The starting design is a 124-residue nanobody (VHH) directed at a DUF4249 family protein from Bacteroidota. All structures and binding outcomes here are computational estimates, and none has been measured.

Target sequence: MKHYLIIFLSCFFISCDPEENDLGPNFIDPNPNDVEIRIKNKTSYLLDSVYINTSGGESLYGNLSLFERSSYSSFRFAYPIFNIKFKVAEKKFSYTPASYDGEEKIANGKYTLEISEIDTSAISFSYFLNED

Starting design: QVQLVESGGSLVQPGGSLRLSCAASGRTRLLGNMGWFRQAPGKEREFVAAIRLRGGTTNYADSAKGRFTLSRDNTKNTVYLQMNSLKPDDTAVYYCAATKRHTPYYYEEIFDYWGQGTQVTVSS

In silico complex, binder last:
């Protein structure tokens, strides 16, 4: 299941590949999830509804307490920049790339997205993607 | 992991112009911001200008606003500092700096990678 896990209903809860079709005994997923990303909250704020979309998938990480690190989520691919959303005390924070023109996909592997330097008055934050 | 190489520093008369370049090489895919700092003799290194490499804003020190323009070549991780109306007070070693951090901030401690510097001298 990858051949069973991807039978159709998993698409609703997690980014999934809709090409998960009739799977024979020798099926190989044509879009394996080889980029793993976890979130590290480097601030003293509670981060609510943490979400990313890498174009290679999306994941809802939920809430992250002060200085908490999430588990990894898997994505088919990612760019060095991607969509990030979260809340602090109901204030919405986001970063959305205008385009991916000129960007190359990052290498397969494990990464930690560190969120830092939140300013709740300016509605701004810093982040960087660290290779694990 | 990331190397920065500055070029374009020269001797110029007051009122003149120079264009500095900084080329980033190595593991540059994860760079977030690049910028320029300068250090005059006997002074602390100070911020000049910075840019967010992906669709971000440019930020300038007050001493640079209106005279300097920071731009980038999207295809080569190269940034340029066009310096116009140069004054003797602009004499300094100019350093390129970069960080993996995607940040609206430009204080020196954010920047992890530094070039060796290029000398700009403004005198008659």
């Amino acid at each position: 299941m990858k051949h069973y896990l991807i039978i159709f209903l998993s698409c609703f809860f997690i980014s999934c590949d809709p090409e998960e079709n009739d799977l024979g005994p020798n099926f190989i997923d044509p879009n394996p999830n080889d980029v793993e990303i976890r979130i590290k909250n480097k601030t003293s704020y509670l981060l609510d509804s943490v979400y990313i979309n890498t174009s290679g998938g999306e994941s809802l990480y939920g809430n992250l307490s002060l200085f908490e690190r999430s588990s990894y989520s898997s994505f088919r691919f990612a760019y060095p920049i991607f969509n990030i959303k979260f809340k602090v005390a109901e204030k919405k924070f986001s970063y959305t790339p205008a385009s991916y023109d000129g960007e190359e996909k990052i290498a397969n592997g494990k990464y930690t997205l560190e969120i830092s330097e939140i300013d709740t008055s300016a509605i701004s934050f810093s982040y960087f993607l660290n290779e694990d | 992991q990331v190397q920065l190489v500055e070029s374009g520093g020269s001797l110029v008369q007051p009122g003149g112009s120079l264009r500095l370049s900084c080329a980033a090489s190595g593991r540059t895919r994860l760079l977030g911001n690049m910028g320029w700092f300068r250090q005059a003799p006997g002074k602390e290194r100070e911020f000049v200008a910075a840019i967010r490499l992906r669709g971000g804003t440019t930020n300038y020190a007050d001493s640079a606003k209106g005279r300097f323009t920071l731009s980038r070549d999207n295809t080569k991780n190269t940034v340029y500092l066009q310096m116009n109306s140069l004054k003797p007070d602009d004499t300094a070693v100019y350093y390129c700096a970069a960080t993996k951090r995607h940040t609206p901030y430009y204080y020196e401690e954010i920047f992890d990678y530094w070039g060796q510097g290029t000398q700009v001298t403004v005198s008659s």

Numbering is sequential along each chain, not by an antibody scheme. The binder's CDR3 loop, from K100 to Y105, lies along target strands carrying E117 and S124 to F128. In CDR1, R27 forms a salt bridge with target E131, and L30 rests against target P80 and E131. In CDR2, R54 meets target I81 and E103. Each design is made from and compared with the reference, the best design so far.

## Design 1

What's the likely effect of P104I?

Result: Likely a loss in binding. In CDR3, P104 only grazes target S124, F125 and S126, and with isoleucine the binder has no reliable placement. Proline's ring restricts the backbone, so it may help hold the loop in shape. The starting design remains the reference.

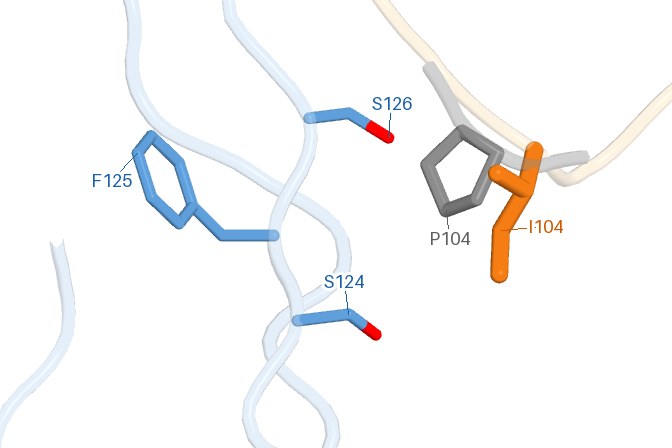
P104I beside target S124, F125 and S126, with the old side chain gray, the new one orange and target residues blue. Each close-up shows one of several predicted models, with close polar atoms joined by dashes; the discussion ignores those that don't recur across predictions.

## Design 2

Does T103K/Y105F weaken the interaction between the binder and the target?

Result: Yes, it is predicted to weaken it greatly. In the reference CDR3, T103 hydrogen-bonds to target S126, and Y105 to target S124 and the E117 backbone. The variant, which loses both hydroxyls and adds a long charged side chain, has no dependable pose. Neither edit can be blamed individually, and both are dropped.

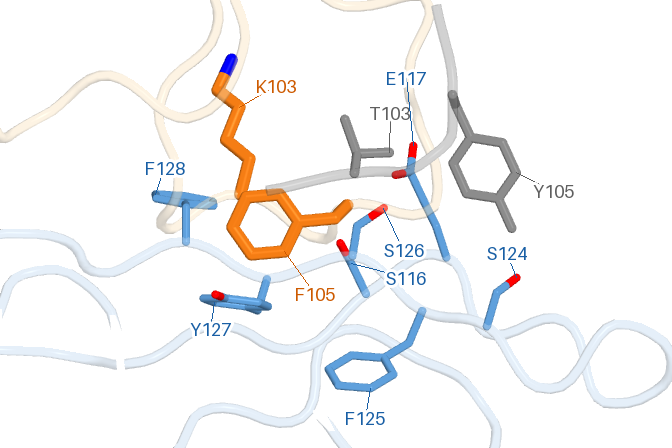
T103K/Y105F laid onto the reference pose, near target E117 and S124 to F128.

## Design 3

After L30M/T103Q, does the binder attach to the target better than before?

Result: No, it is expected to attach far less well. Longer, flexible side chains replace CDR1's L30, which touches target P80 and E131, and CDR3's T103, which bonds to target S126. The pose becomes uncertain, and the two effects cannot be separated. The reference stands.

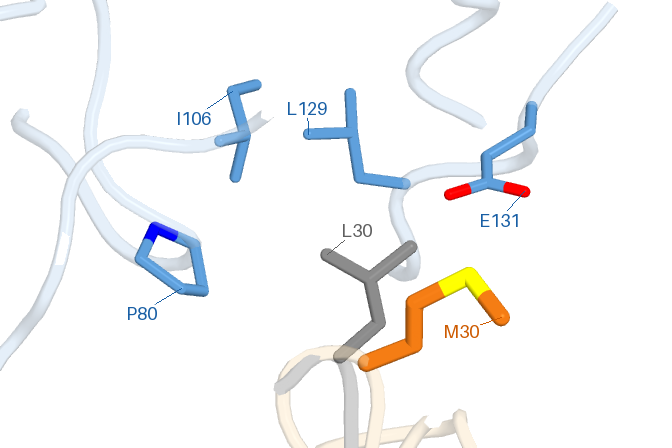
L30M laid onto the reference pose, near target P80, I106, L129 and E131.

## Design 4

Is the T103V variant predicted to bind the target more strongly?

Result: No, it is predicted to bind more weakly. Valine has nearly threonine's shape but cannot make its hydrogen bond to target S126, and no trustworthy pose emerges. This suggests that the hydroxyl matters at this CDR3 position. T103 stays.

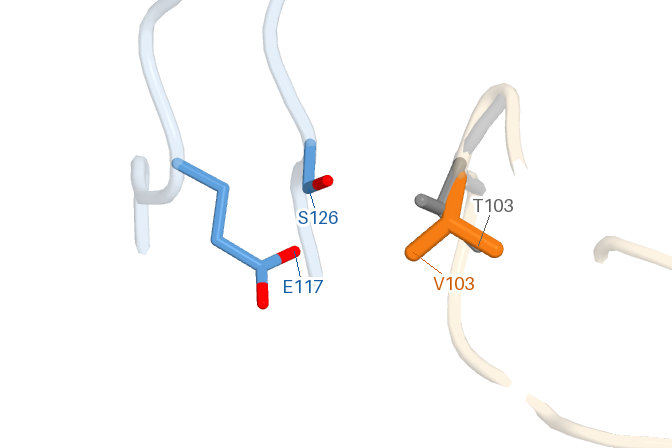
T103V with target E117 and S126.

## Design 5

What's the likely effect of L30F?

Result: Likely a large gain in binding. In CDR1, F30 keeps leucine's contacts with target P80 and E131 and also reaches target I106. The larger ring probably covers this partly hydrophobic patch more fully, outweighing the packing lost between binder R54 and target E103. This design becomes the reference.

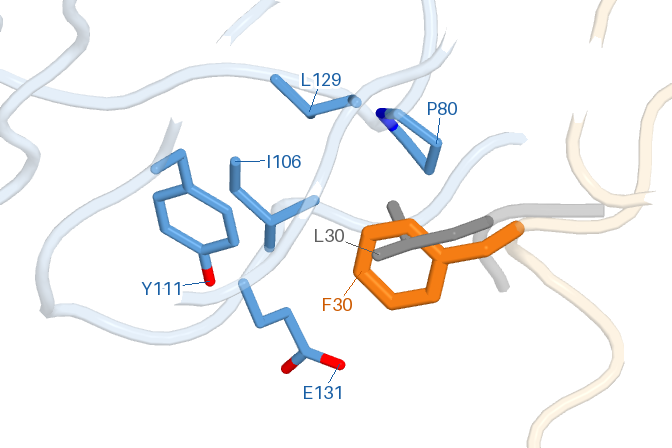
L30F among target P80, I106, Y111, L129 and E131.

## Design 6

Does R101A weaken the interaction between the binder and the target?

Result: Yes, the modelled interaction is much weaker. R101 in CDR3 forms a salt bridge with target E117 and lies against target S126. Alanine, short and uncharged, does neither and merely brushes target Y127 and F128. The edit is discarded.

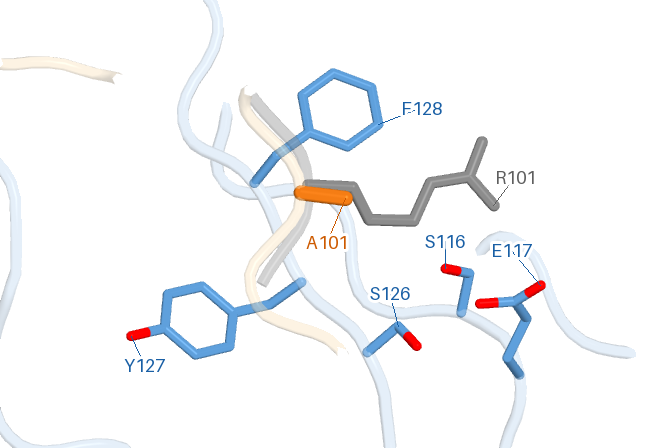
R101A near target E117, S126, Y127 and F128.

## Design 7

With R101N, does the binder attach to the target better than before?

Result: No, it is predicted to attach far less well, and its position is uncertain. Asparagine is polar but lacks the reach and charge that arginine brings to target E117. Together with the alanine variant, this points to the salt bridge as an anchor for CDR3. R101 stays.

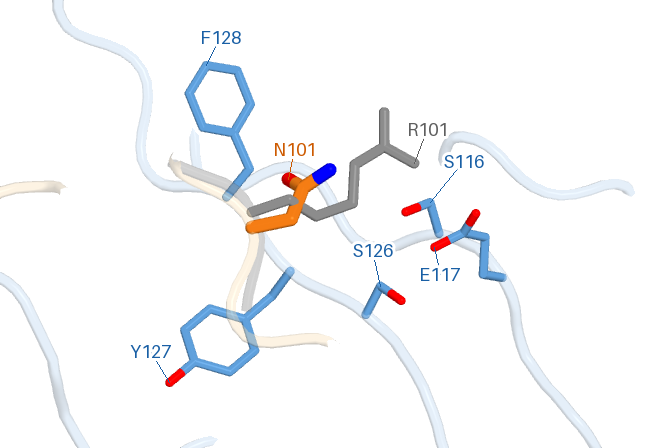
R101N laid onto the reference pose, near target E117, S126, Y127 and F128.

## Design 8

Is the P104F variant predicted to bind the target more strongly?

Result: No, predicted binding is much weaker. F104 packs against target S124, which proline only skims. However, binder R101 loses both its salt bridge to target E117 and its contact with target S126, and now sits near the like-charged target K42. As with isoleucine, replacing proline may disturb the shape of CDR3. The reference is unchanged.

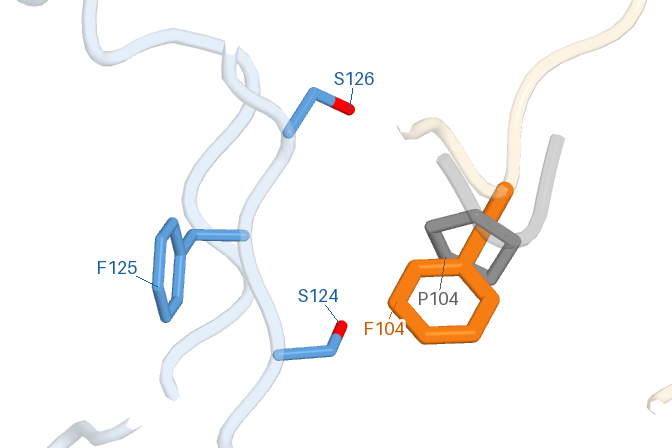
P104F beside target S124, F125 and S126.

## Design 9

What's the likely effect of R54H?

Result: Likely a gain in binding. In CDR2, arginine touches target I81 and forms a salt bridge with target E103. Histidine hydrogen-bonds to that glutamate instead and packs against target P80, I81 and E103, so a compact polar ring seems to fit better. Binder Y105 also gains hydrogen bonds to target E117 and S124, which may contribute. This design is the new reference.

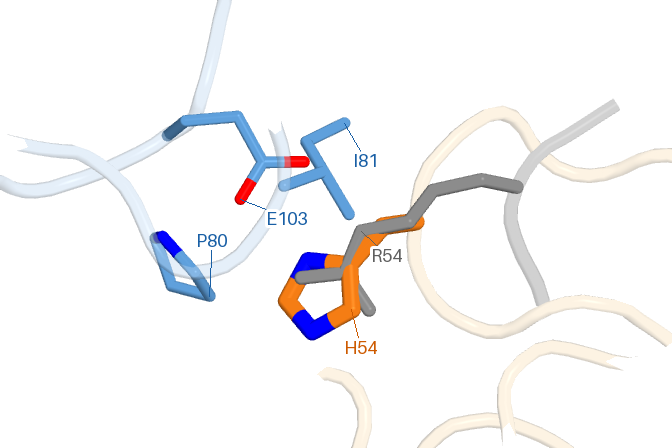
R54H with target P80, I81 and E103.

## Design 10

Does F30S/Y105K weaken the interaction between the binder and the target?

Result: Yes, it is expected to weaken it sharply. In the reference, CDR1's F30 contacts target I106, Y111 and E131, while CDR3's Y105 packs and hydrogen-bonds along target E117, S124 and F125. With both rings gone, the binder cannot be placed reliably. Lost packing is a plausible cause, though each edit's share is unknown. Neither is kept.

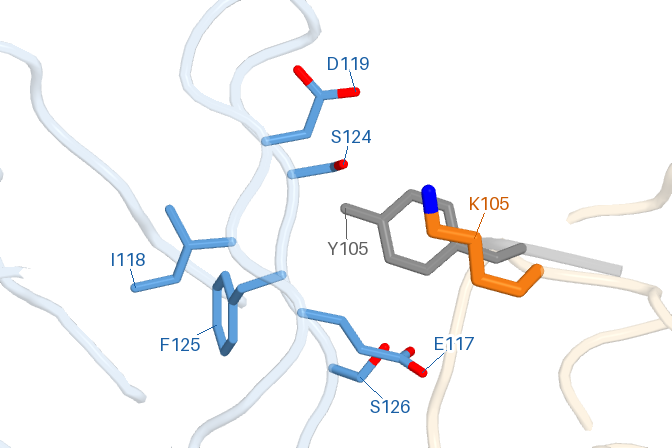
Y105K near target E117, D119, S124 and F125.

## Design 11

After R27K, does the binder attach to the target better than before?

Result: No, predicted binding is about as before. Lysine preserves this CDR1 position's positive charge and its salt bridge to target E131. Binder R29 gains a hydrogen bond to the backbone of target K105, without evident benefit. The reference keeps R27.

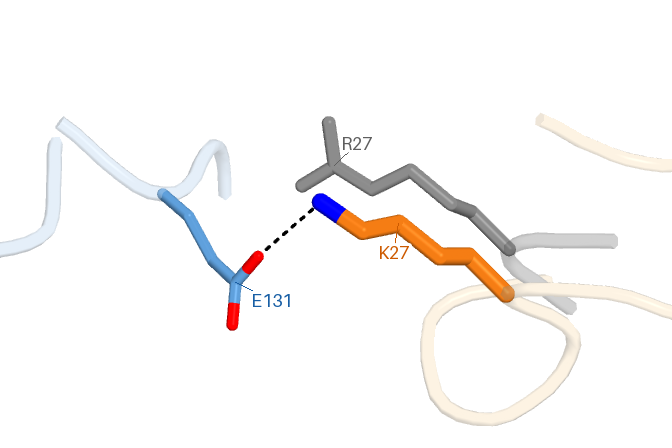
R27K with target E131.

## Design 12

Is the K100R variant predicted to bind the target more strongly?

Result: No, it is predicted to bind more weakly. In CDR3, R100 keeps lysine's contact with target F128 and adds a hydrogen bond to the target L129 backbone and a salt bridge to target E131. Binder R29 also meets target P80. Yet binder H54 loses packing against target P80 and E103, and binder Y105 loses its bond to the target E117 backbone. The local gains may come at the expense of the overall fit. K100 stays.

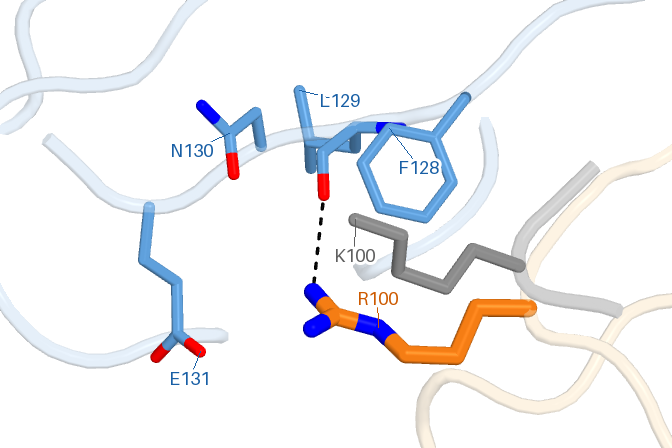
K100R beside target F128, L129, N130 and E131.

## Design 13

What's the likely effect of R27K/Y105F?

Result: Likely a gain in binding. In CDR1, K27 now has no lasting target contact, so the bridge to target E131 is gone. In CDR3, F105 gives up tyrosine's hydrogen bonds but still packs against target E117, S124 and F125, and adds target D119. Binder P104 also settles against target S124.

Since R27K alone changes little, Y105F probably supplies the gain, although it is never tried alone. The ring seems to matter more than the hydroxyl, which also makes T103K the likelier cause of the loss in design 2. Both edits enter the reference.

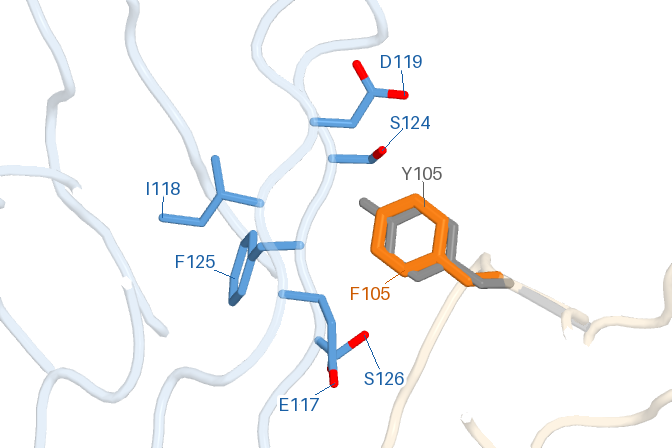
Y105F against target E117, D119, S124 and F125.

## Design 14

Does H102N weaken the interaction between the binder and the target?

Result: Yes, the computed interaction is far weaker. Both histidine and asparagine pack against target Y127 and form a backbone-to-backbone hydrogen bond with it, so the contacts of this CDR3 residue do not explain the loss. H102 is retained.

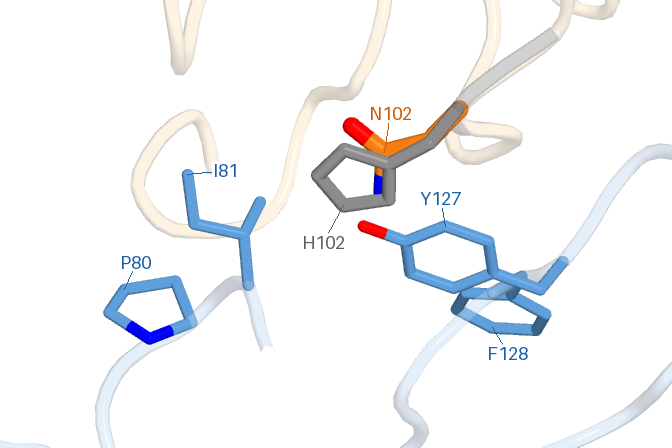
H102N near target P80, I81, Y127 and F128.

## Design 15

With R29K, does the binder attach to the target better than before?

Result: No, it is expected to attach about as well. R29 in CDR1 only lightly touches target K105 and I106, and lysine makes no persistent contact, so there is probably little to lose. The reference stands.

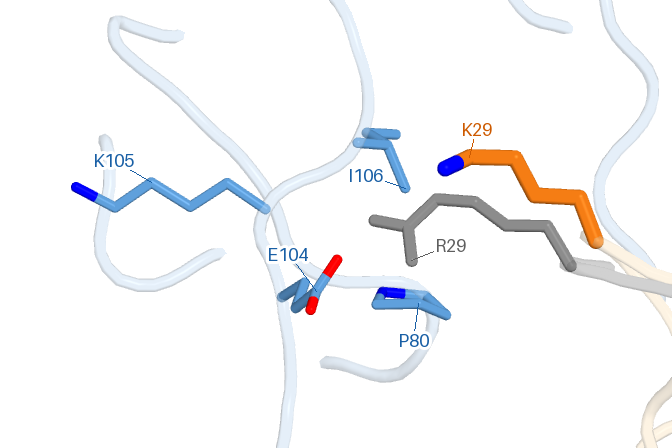
R29K near target P80, E104, K105 and I106.

## The final design

The best overall is design 13, carrying R27K/L30F/R54H/Y105F. It is predicted to bind far better than the start, and its interface is modelled with confidence.

Final sequence: QVQLVESGGSLVQPGGSLRLSCAASGKTRFLGNMGWFRQAPGKEREFVAAIRLHGGTTNYADSAKGRFTLSRDNTKNTVYLQMNSLKPDDTAVYYCAATKRHTPFYYEEIFDYWGQGTQVTVSS

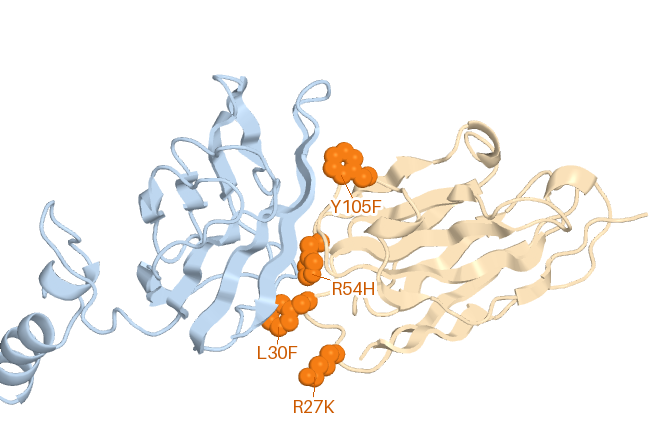
The final complex, with the target pale blue, the binder pale orange and the side chains that differ from the start as orange spheres.

## What this target wants

The predictions favor a binder whose CDR3 lies closely along the target strands. This calls for a long positive side chain at R101 for target E117, a small hydroxyl-bearing one at T103 for target S126, and a plain aromatic ring at F105 across target E117, D119, S124 and F125. They also favor keeping binder K100 against target F128, H102 against target Y127, and proline at 104.

Outside CDR3, the predictions favor aromatic bulk at F30, which ends up against target Y111, L129 and E131, and a compact hydrogen-bonding ring at H54 for target P80, I81 and E103. Binder positions 27 and 29 accept either arginine or lysine.

The edits to avoid are those that strip R101 of its charge and reach, remove T103's hydroxyl, put bulky hydrophobic residues in place of P104, or swap H102 for asparagine. Even K100R, which adds contacts, is predicted to weaken binding, so each new contact has to be weighed against what it costs elsewhere.